Client: How does a nanobody grip a surface where oily side chains lie among polar and charged ones? My target is the ribosomal processing cysteine protease Prp, from unclassified Eubacteriales.

Target sequence: MTYVSFKISNGYIIGFDISGHSTAYADDIEGKLVCAAVSSAAYMAANTLTEILKAEADIHIDDARMKFMLKSDPHICQVCLEGFKLHLSQLANQYKNNLKVITEVL

Starting nanobody: EVQLVESGGGLVQAGGSLRLSCAASGSTSSIIIRRWYRQAPGKQRELVASIGFMAPPTYVDSVKGRFTISRDNAENTLYLQMNSLKPEDTAVYYCWDRVLGRGGRSYWGQGTQVTVSS

Predicted starting complex, target first:
Amino acid sequence: MTYVSFKISNGYIIGFDISGHSTAYADDIEGKLVCAAVSSAAYMAANTLTEILKAEADIHIDDARMKFMLKSDPHICQVCLEGFKLHLSQLANQYKNNLKVITEVL
Amino acid sequence: EVQLVESGGGLVQAGGSLRLSCAASGSTSSIIIRRWYRQAPGKQRELVASIGFMAPPTYVDSVKGRFTISRDNAENTLYLQMNSLKPEDTAVYYCWDRVLGRGGRSYWGQGTQVTVSS
Repeated sequence: MTYVSFKISNGYIIGFDISGHSTAYADDIEGKLVCAAVSSAAYMAANTLTEILKAEADIHIDDARMKFMLKSDPHICQVCLEGFKLHLSQLANQYKNNLKVITEVL
Repeated sequence: EVQLVESGGGLVQAGGSLRLSCAASGSTSSIIIRRWYRQAPGKQRELVASIGFMAPPTYVDSVKGRFTISRDNAENTLYLQMNSLKPEDTAVYYCWDRVLGRGGRSYWGQGTQVTVSS
């Protein structure tokens, strides 16, 4: 099961924390597809935020984890982050056994 | 910028083991994919093993069950444990990192020689 937590502060999304493998067993094809889809979307979101929007962020990547936390003004980042949240929420609805998306107000 | 330095290569008899290390320094917190490649004399460089943040490690078929890729994020070090070595594993082994952002830049180490004698 992959868990995605979007971090909210003062009404803005300020970051996200992705953790866990989406596969439940060795030949879980849907789990492998979900892992690839989540990774690809997370890379696109992080690149857009840091390379295109020039946002400053703390990024921590480990085995089965990516934590991304904005250090600069989150206002210009909301279109990208809301799109990312929407995308993963729809994916989670399609793959309920592999992906869960939550929101956490800080 | 990321700098990569491999170590642990050497001469070993067939059936033996070696552990390669790749120390990363510089701006390492954004490394998203880490890999080992190898290049035998007269051959093209080939992917040996890969590790990202979500999926299990992957390996080329010829090393499955014998080689293990792992990482120590506290030390910014990538490992390749090589067991049951064969003469055909003789090559220069390179570590390779891809970072998030910066146009998708990748970085190579200098390589370490592994020689497996019969």

Consultant: It has to cover nonpolar surface without stranding polar groups away from water. The structures here are computed, not measured, and so is each verdict on whether binding rises, falls or holds. Numbering runs sequentially along each chain, without an antibody scheme. The starting design has no reliable predicted placement.

Client: Each variant builds on the best design so far. What about G to A at nanobody position 52, in CDR2?

Consultant: The predicted effect is strongly positive. The nanobody now settles on the target, with A52 grazing target D63. So faint a contact explains little; alanine may instead restrict a loop that glycine left flexible. We carry it forward.

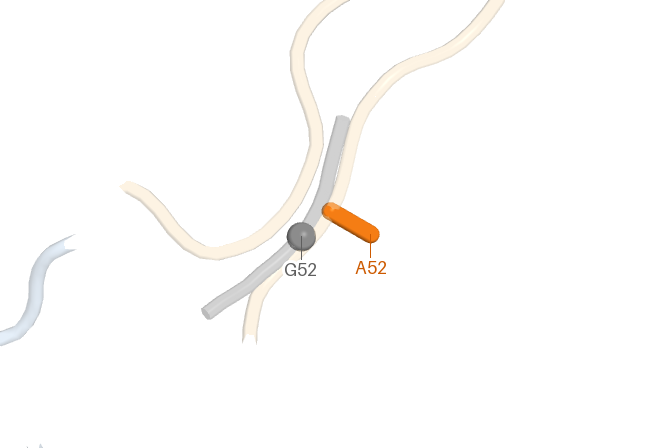
G to A at position 52, with no target residue near enough to draw; close-ups show old side chains gray, new ones orange and target residues blue. Each close-up shows one of several predicted models, with close polar atoms joined by dashes; some don't hold up in repeat predictions, and the text doesn't count them.

Client: Suppose we combine S to A at 30, A to P at 52 and L to W at 100?

Consultant: That variant is predicted to bind far worse. S30 in CDR1 brushed target I59 and I61, A52 grazed D63, and L100 in CDR3 rested against Y43 and I61. The placement is now uncertain, and no single substitution can be blamed.

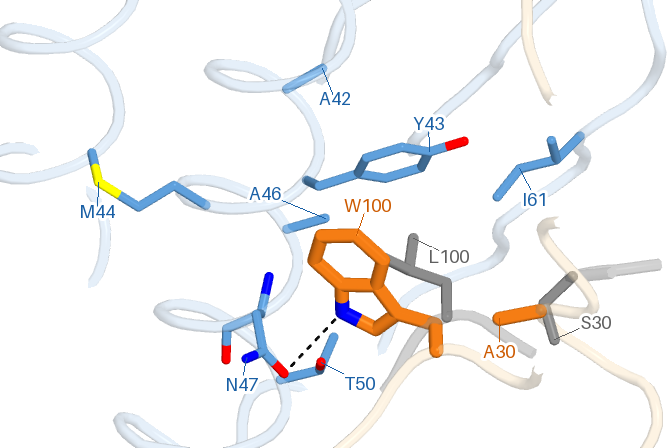
L to W at 100 and S to A at 30, with target residues including Y43, N47 and I61.

Client: And S to F at 30 alone?

Consultant: It is predicted to be harmful. Phenylalanine leans on target I59, which serine only skimmed along with I61. The contacts don't explain the loss, though a rigid ring may be awkward here.

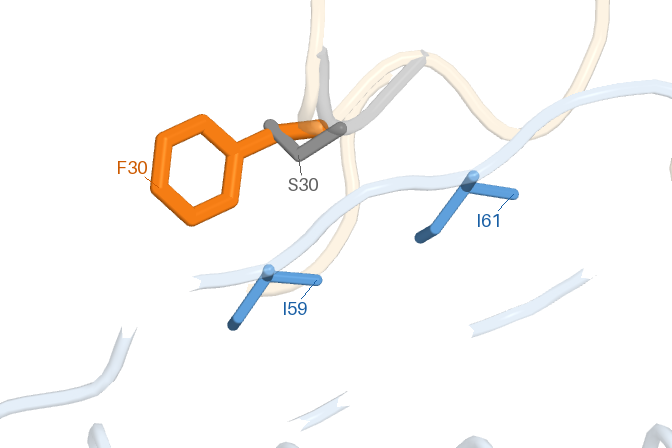
S to F at 30, beside target I59 and I61.

Client: What does R to G at 102, in CDR3, do?

Consultant: Predicted binding is essentially unchanged. Both residues hydrogen-bond to target E51 through their backbone, which suggests the side chain is dispensable. We retain arginine.

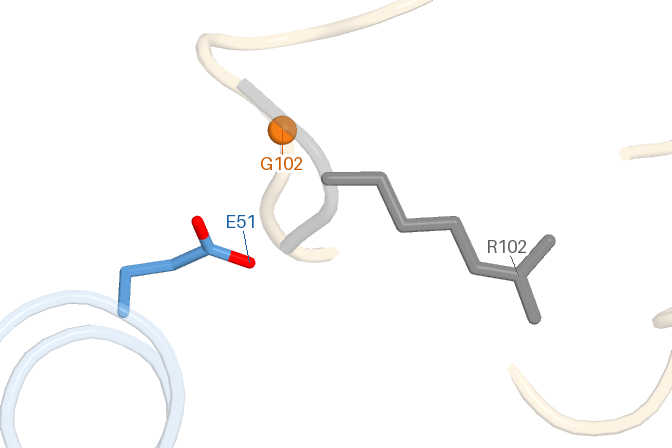
R to G at 102, beside target E51.

Client: How about S to M at 30?

Consultant: It is predicted to be harmless, without a gain. Flexible methionine lies against target I59 more fully than serine, so touching that residue is apparently not enough. Serine stays.

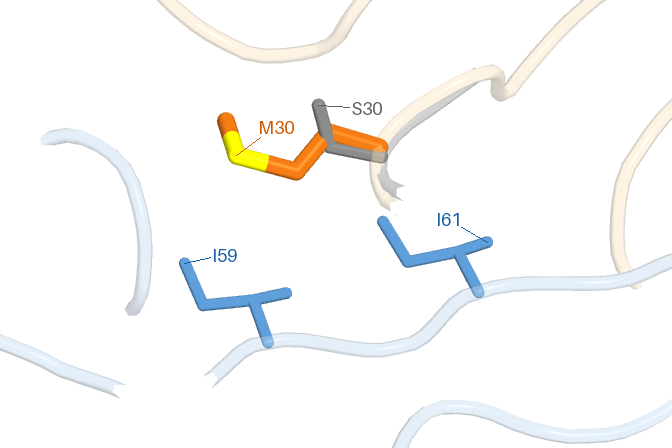
S to M at 30, beside target I59 and I61.

Client: What of S to T at 30, M to L at 54 and V to I at 99?

Consultant: Together they are predicted to stabilize the complex. T30 rests on target I59. In CDR2, L54 keeps methionine's contacts with target C35 and V38 and its backbone hydrogen bond with D63, while trading T2 and I18 for S39. Position 99 has no lasting contact either way. Branched leucine may fit more snugly, but the credit cannot be divided. This becomes the best design so far.

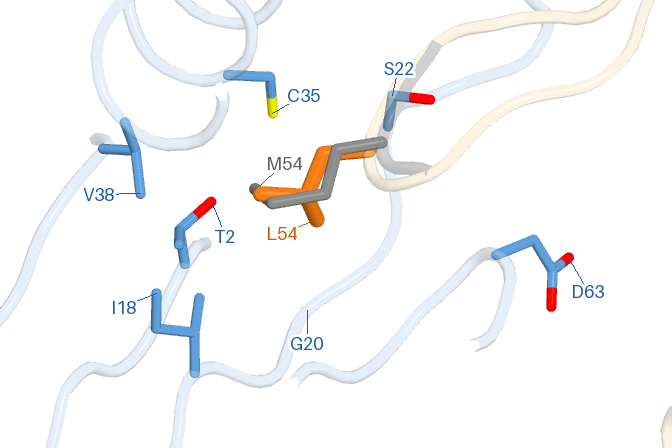
M to L at 54, with target residues including I18, C35, V38 and D63.

Client: Would A to N at 55, in CDR2, matter?

Consultant: Yes, it is predicted to be very harmful. Alanine grazed target S22; asparagine skims H21, K32, C35 and A36. Nanobody F53 loses target I18, and L54 loses S39 and its backbone bond with D63. Their backbones find new bonds to target A64 and H21 respectively, and nanobody L100 reaches I59. The larger, polar residue seems to shift the loop into a poorer fit.

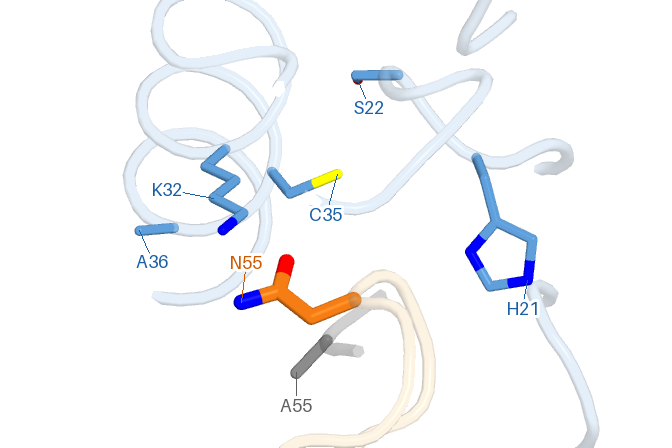
A to N at 55, with target H21, S22, K32, C35 and A36.

Client: Take S to F at 29 with L to N at 100.

Consultant: The pair gives a far poorer predicted binder, with no dependable placement. S29 in CDR1 touched target H60 and hydrogen-bonded to the backbone of I59 and I61. Phenylalanine lacks its hydroxyl, while asparagine puts an amide where leucine met target Y43 and I61. Either could be costly.

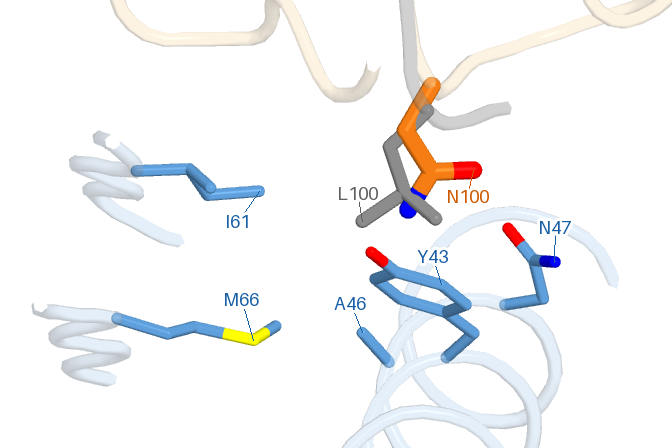
L to N at 100, laid onto the earlier design's pose, with target residues including Y43, N47 and I61.

Client: And I to T at 32 with L to I at 100?

Consultant: The predicted effect is strongly negative. Both original residues touched target Y43 and I61. T32 in CDR1 keeps only Y43, while I100 meets Y43, A46 and N47. Leaving nonpolar I61 less covered is a plausible cause.

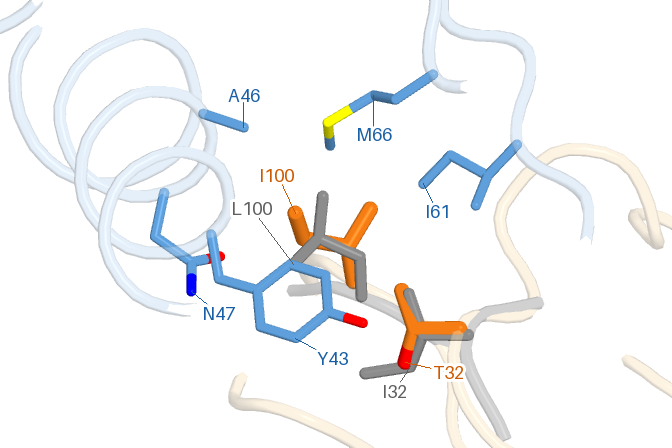
L to I at 100 and I to T at 32, with target residues including Y43, N47 and I61.

Client: What happens with S to R at 29 and A to I at 52?

Consultant: They are predicted to destabilize the complex severely, leaving its arrangement unclear. Both enlarge small residues, one bonded to the target strand at I59 and I61, the other beside target D63. Crowding is possible at either.

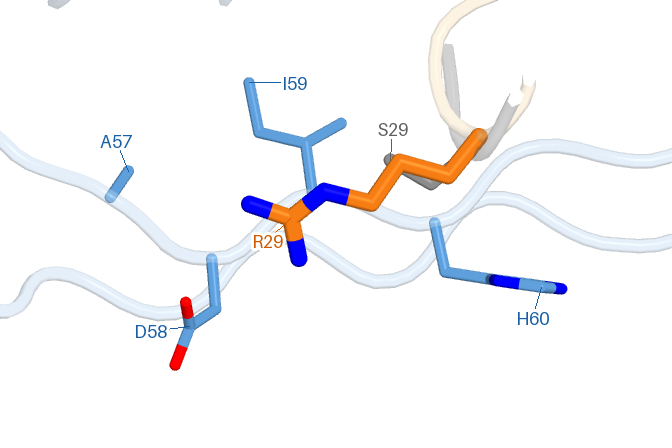
S to R at 29, with target A57, D58, I59 and H60.

Client: What about L to W at 100 by itself?

Consultant: It is predicted to bind far worse, with no trustworthy placement. Leucine fitted against target Y43 and I61, and tryptophan's double ring is probably too bulky there. This alone could account for the earlier variant containing it.

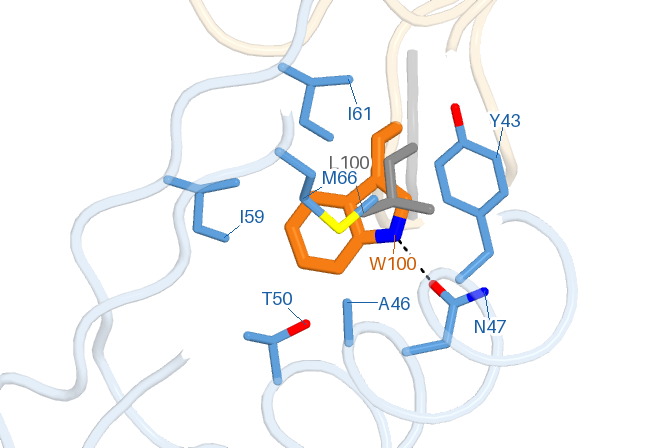
L to W at 100, with target residues including Y43, N47, I59 and I61.

Client: Consider F to I at 53 with L to W at 54.

Consultant: The predicted effect is negative and large. F53 nestled among target I18, S39, Y43, I61, A64, R65 and M66; isoleucine retains just Y43 and I61. W54 takes over much of that surface and hydrogen-bonds to the backbone of target G20 and A64, but loses V38 and the bond with D63. Nanobody L100 gains target I59, while framework R71 leaves target D62. Apparently a neighboring ring cannot stand in for the original arrangement.

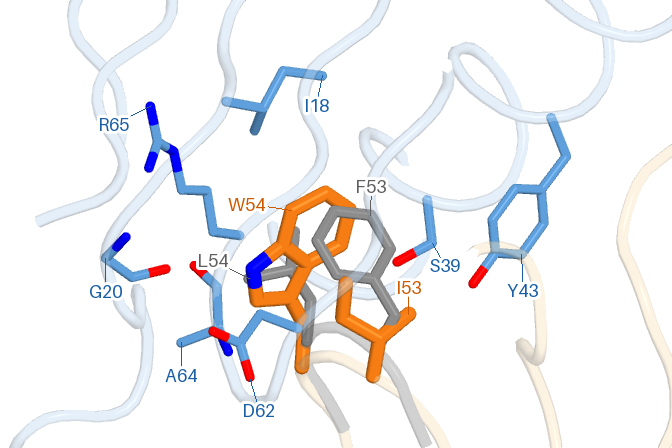
L to W at 54 and F to I at 53, with target residues including I18, G20, Y43 and A64.

Client: And I to W at 31, in CDR1?

Consultant: That is a much poorer predicted binder, and its placement is unresolved. Isoleucine only brushed target I61, so lost contact explains little. Tryptophan may crowd the interface or distort the loop.

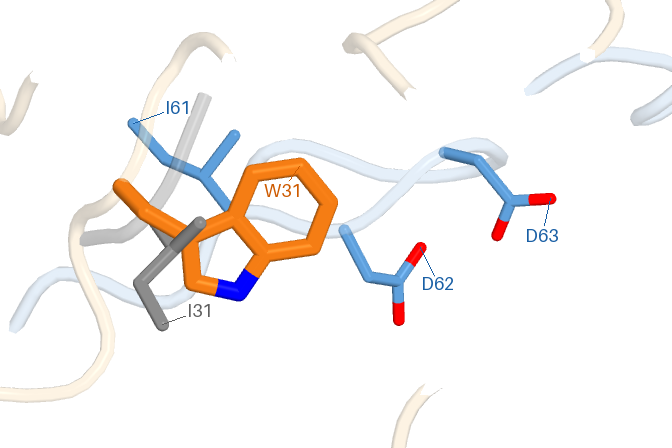
I to W at 31, with target I61, D62 and D63.

Client: How do I to T at 51 and L to F at 100 fare?

Consultant: They are predicted to be harmful. In CDR2, the shorter threonine weakens the contact with target D63. F100 keeps target Y43 and I61 and adds A46, N47 and I59, but nanobody G101 loses its backbone hydrogen bond to N47. The ring may displace its neighbor, though neither substitution is isolated.

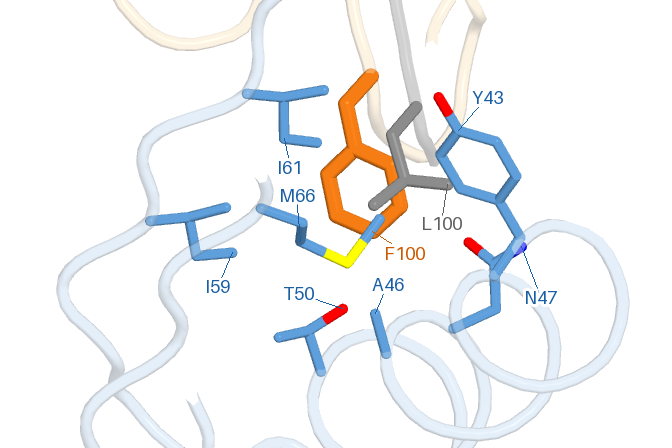
L to F at 100, with target residues including Y43, A46, N47, I59 and I61.

Client: What about S to T at 29?

Consultant: The predicted effect is neutral. Threonine also has a hydroxyl, and preserves both the hydrogen bonds to target I59 and I61 and the contact with H60. We keep serine.

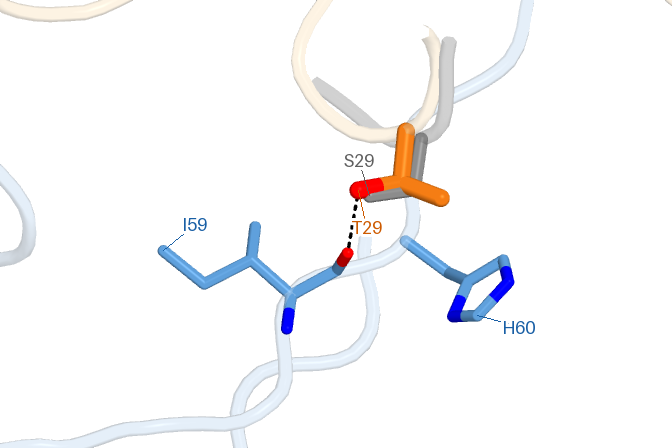
S to T at 29, beside target I59 and H60.

Client: Suppose we make S to W at 29, I to Q at 32 and F to E at 53?

Consultant: This variant is predicted to bind far worse and cannot be placed reliably. It removes the hydroxyl at 29 and brings an amide and a charge where nonpolar side chains covered target Y43 and I61. Burying such groups would be costly, but the causes are entangled.

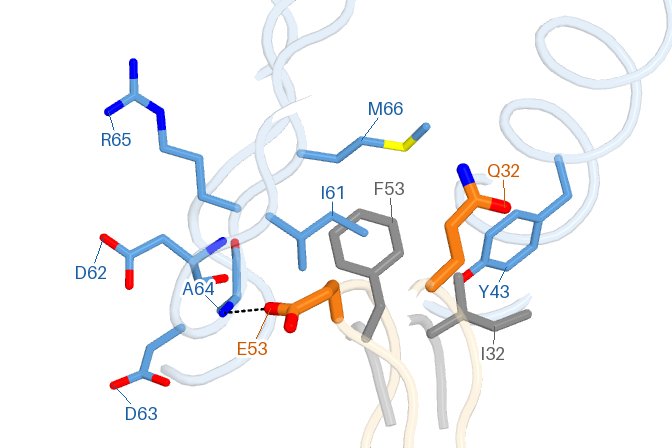
F to E at 53 and I to Q at 32, with target residues including Y43, I61, D63 and M66.

Client: And I to F at 32, F to L at 53 and L to S at 54?

Consultant: These are predicted to destabilize the complex greatly, and no clear arrangement emerges. Positions 32 and 53 stay oily but change shape beside target Y43 and I61, while serine offers C35 and V38 little nonpolar surface. Any of these might matter.

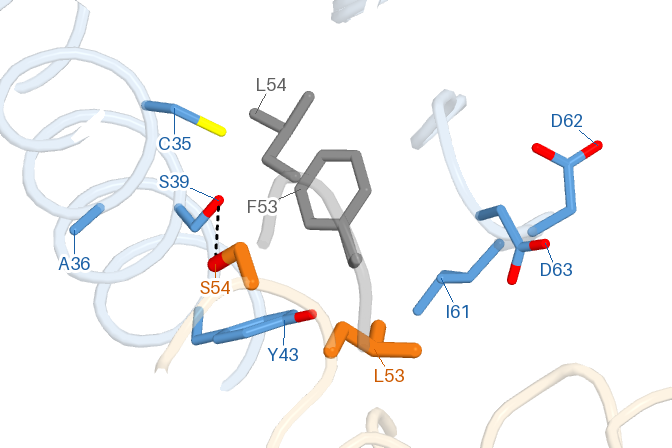
F to L at 53 and L to S at 54, with target residues including C35, S39, Y43 and I61.

Client: What of F to W at 53, L to V at 54 and L to F at 100?

Consultant: The set is predicted to be very harmful, again leaving the placement in doubt. Both residues it enlarges faced target Y43 and I61, and the one it shortens faced C35 and V38. All remain hydrophobic, which suggests that shape matters too.

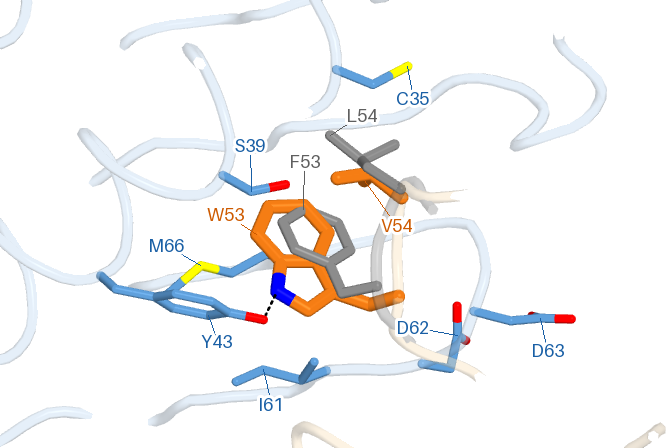
F to W at 53 and L to V at 54, with target residues including C35, S39, Y43 and I61.

Client: How about P to I at 57, in CDR2, with R to G at 102?

Consultant: The result is a better predicted binder, and we keep both. Position 57 makes no steady contact before or after, but nanobody P56 now meets target K32. G102 preserves the backbone bond to target E51, giving up arginine's packing there and its positive charge near target K54. Less repulsion or a reshaped CDR2 could help. Glycine alone was neutral in an earlier design, so the credit is uncertain.

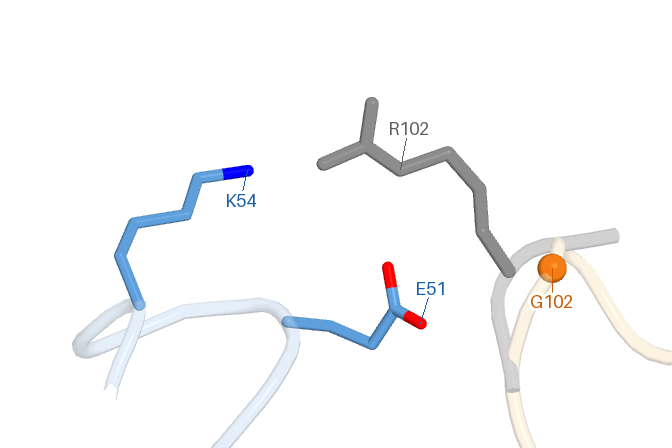
R to G at 102, with target E51 and K54.

Client: Which design is best overall?

Consultant: That last one, which is confidently placed and predicted to bind far better than the start. It carries T30, A52, L54, I57, I99 and G102.

Final nanobody: EVQLVESGGGLVQAGGSLRLSCAASGSTSTIIIRRWYRQAPGKQRELVASIAFLAPITYVDSVKGRFTISRDNAENTLYLQMNSLKPEDTAVYYCWDRILGGGGRSYWGQGTQVTVSS

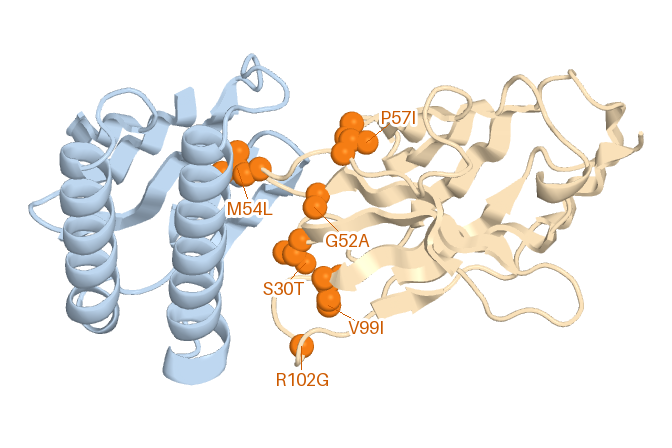
The whole final complex, with the target pale blue, the nanobody pale orange and side chains that differ from the start as orange spheres.

Client: So what does this target want from a binder?

Consultant: The predictions favor a closely fitted nonpolar core: nanobody I32, F53 and L100 around target Y43 and I61, with F53 reaching I18 and M66, and L54 against C35 and V38.

Around it, they favor backbone hydrogen bonds: serine or threonine at 29 along target I59 and I61, nanobody L54 with target D63, and nanobody G101 and G102 with target N47 and E51. Nanobody T30 rests on target I59, I51 on D63, and framework R71 and N73 on D62. Position 102 needs no side chain.

They favor alanine over glycine at 52, and over asparagine at 55. They argue against phenylalanine at 30 and tryptophan at 31 or 100. Polar or reshaped core residues and bulk at 29 or 52 also look risky, though that evidence comes only from combined substitutions.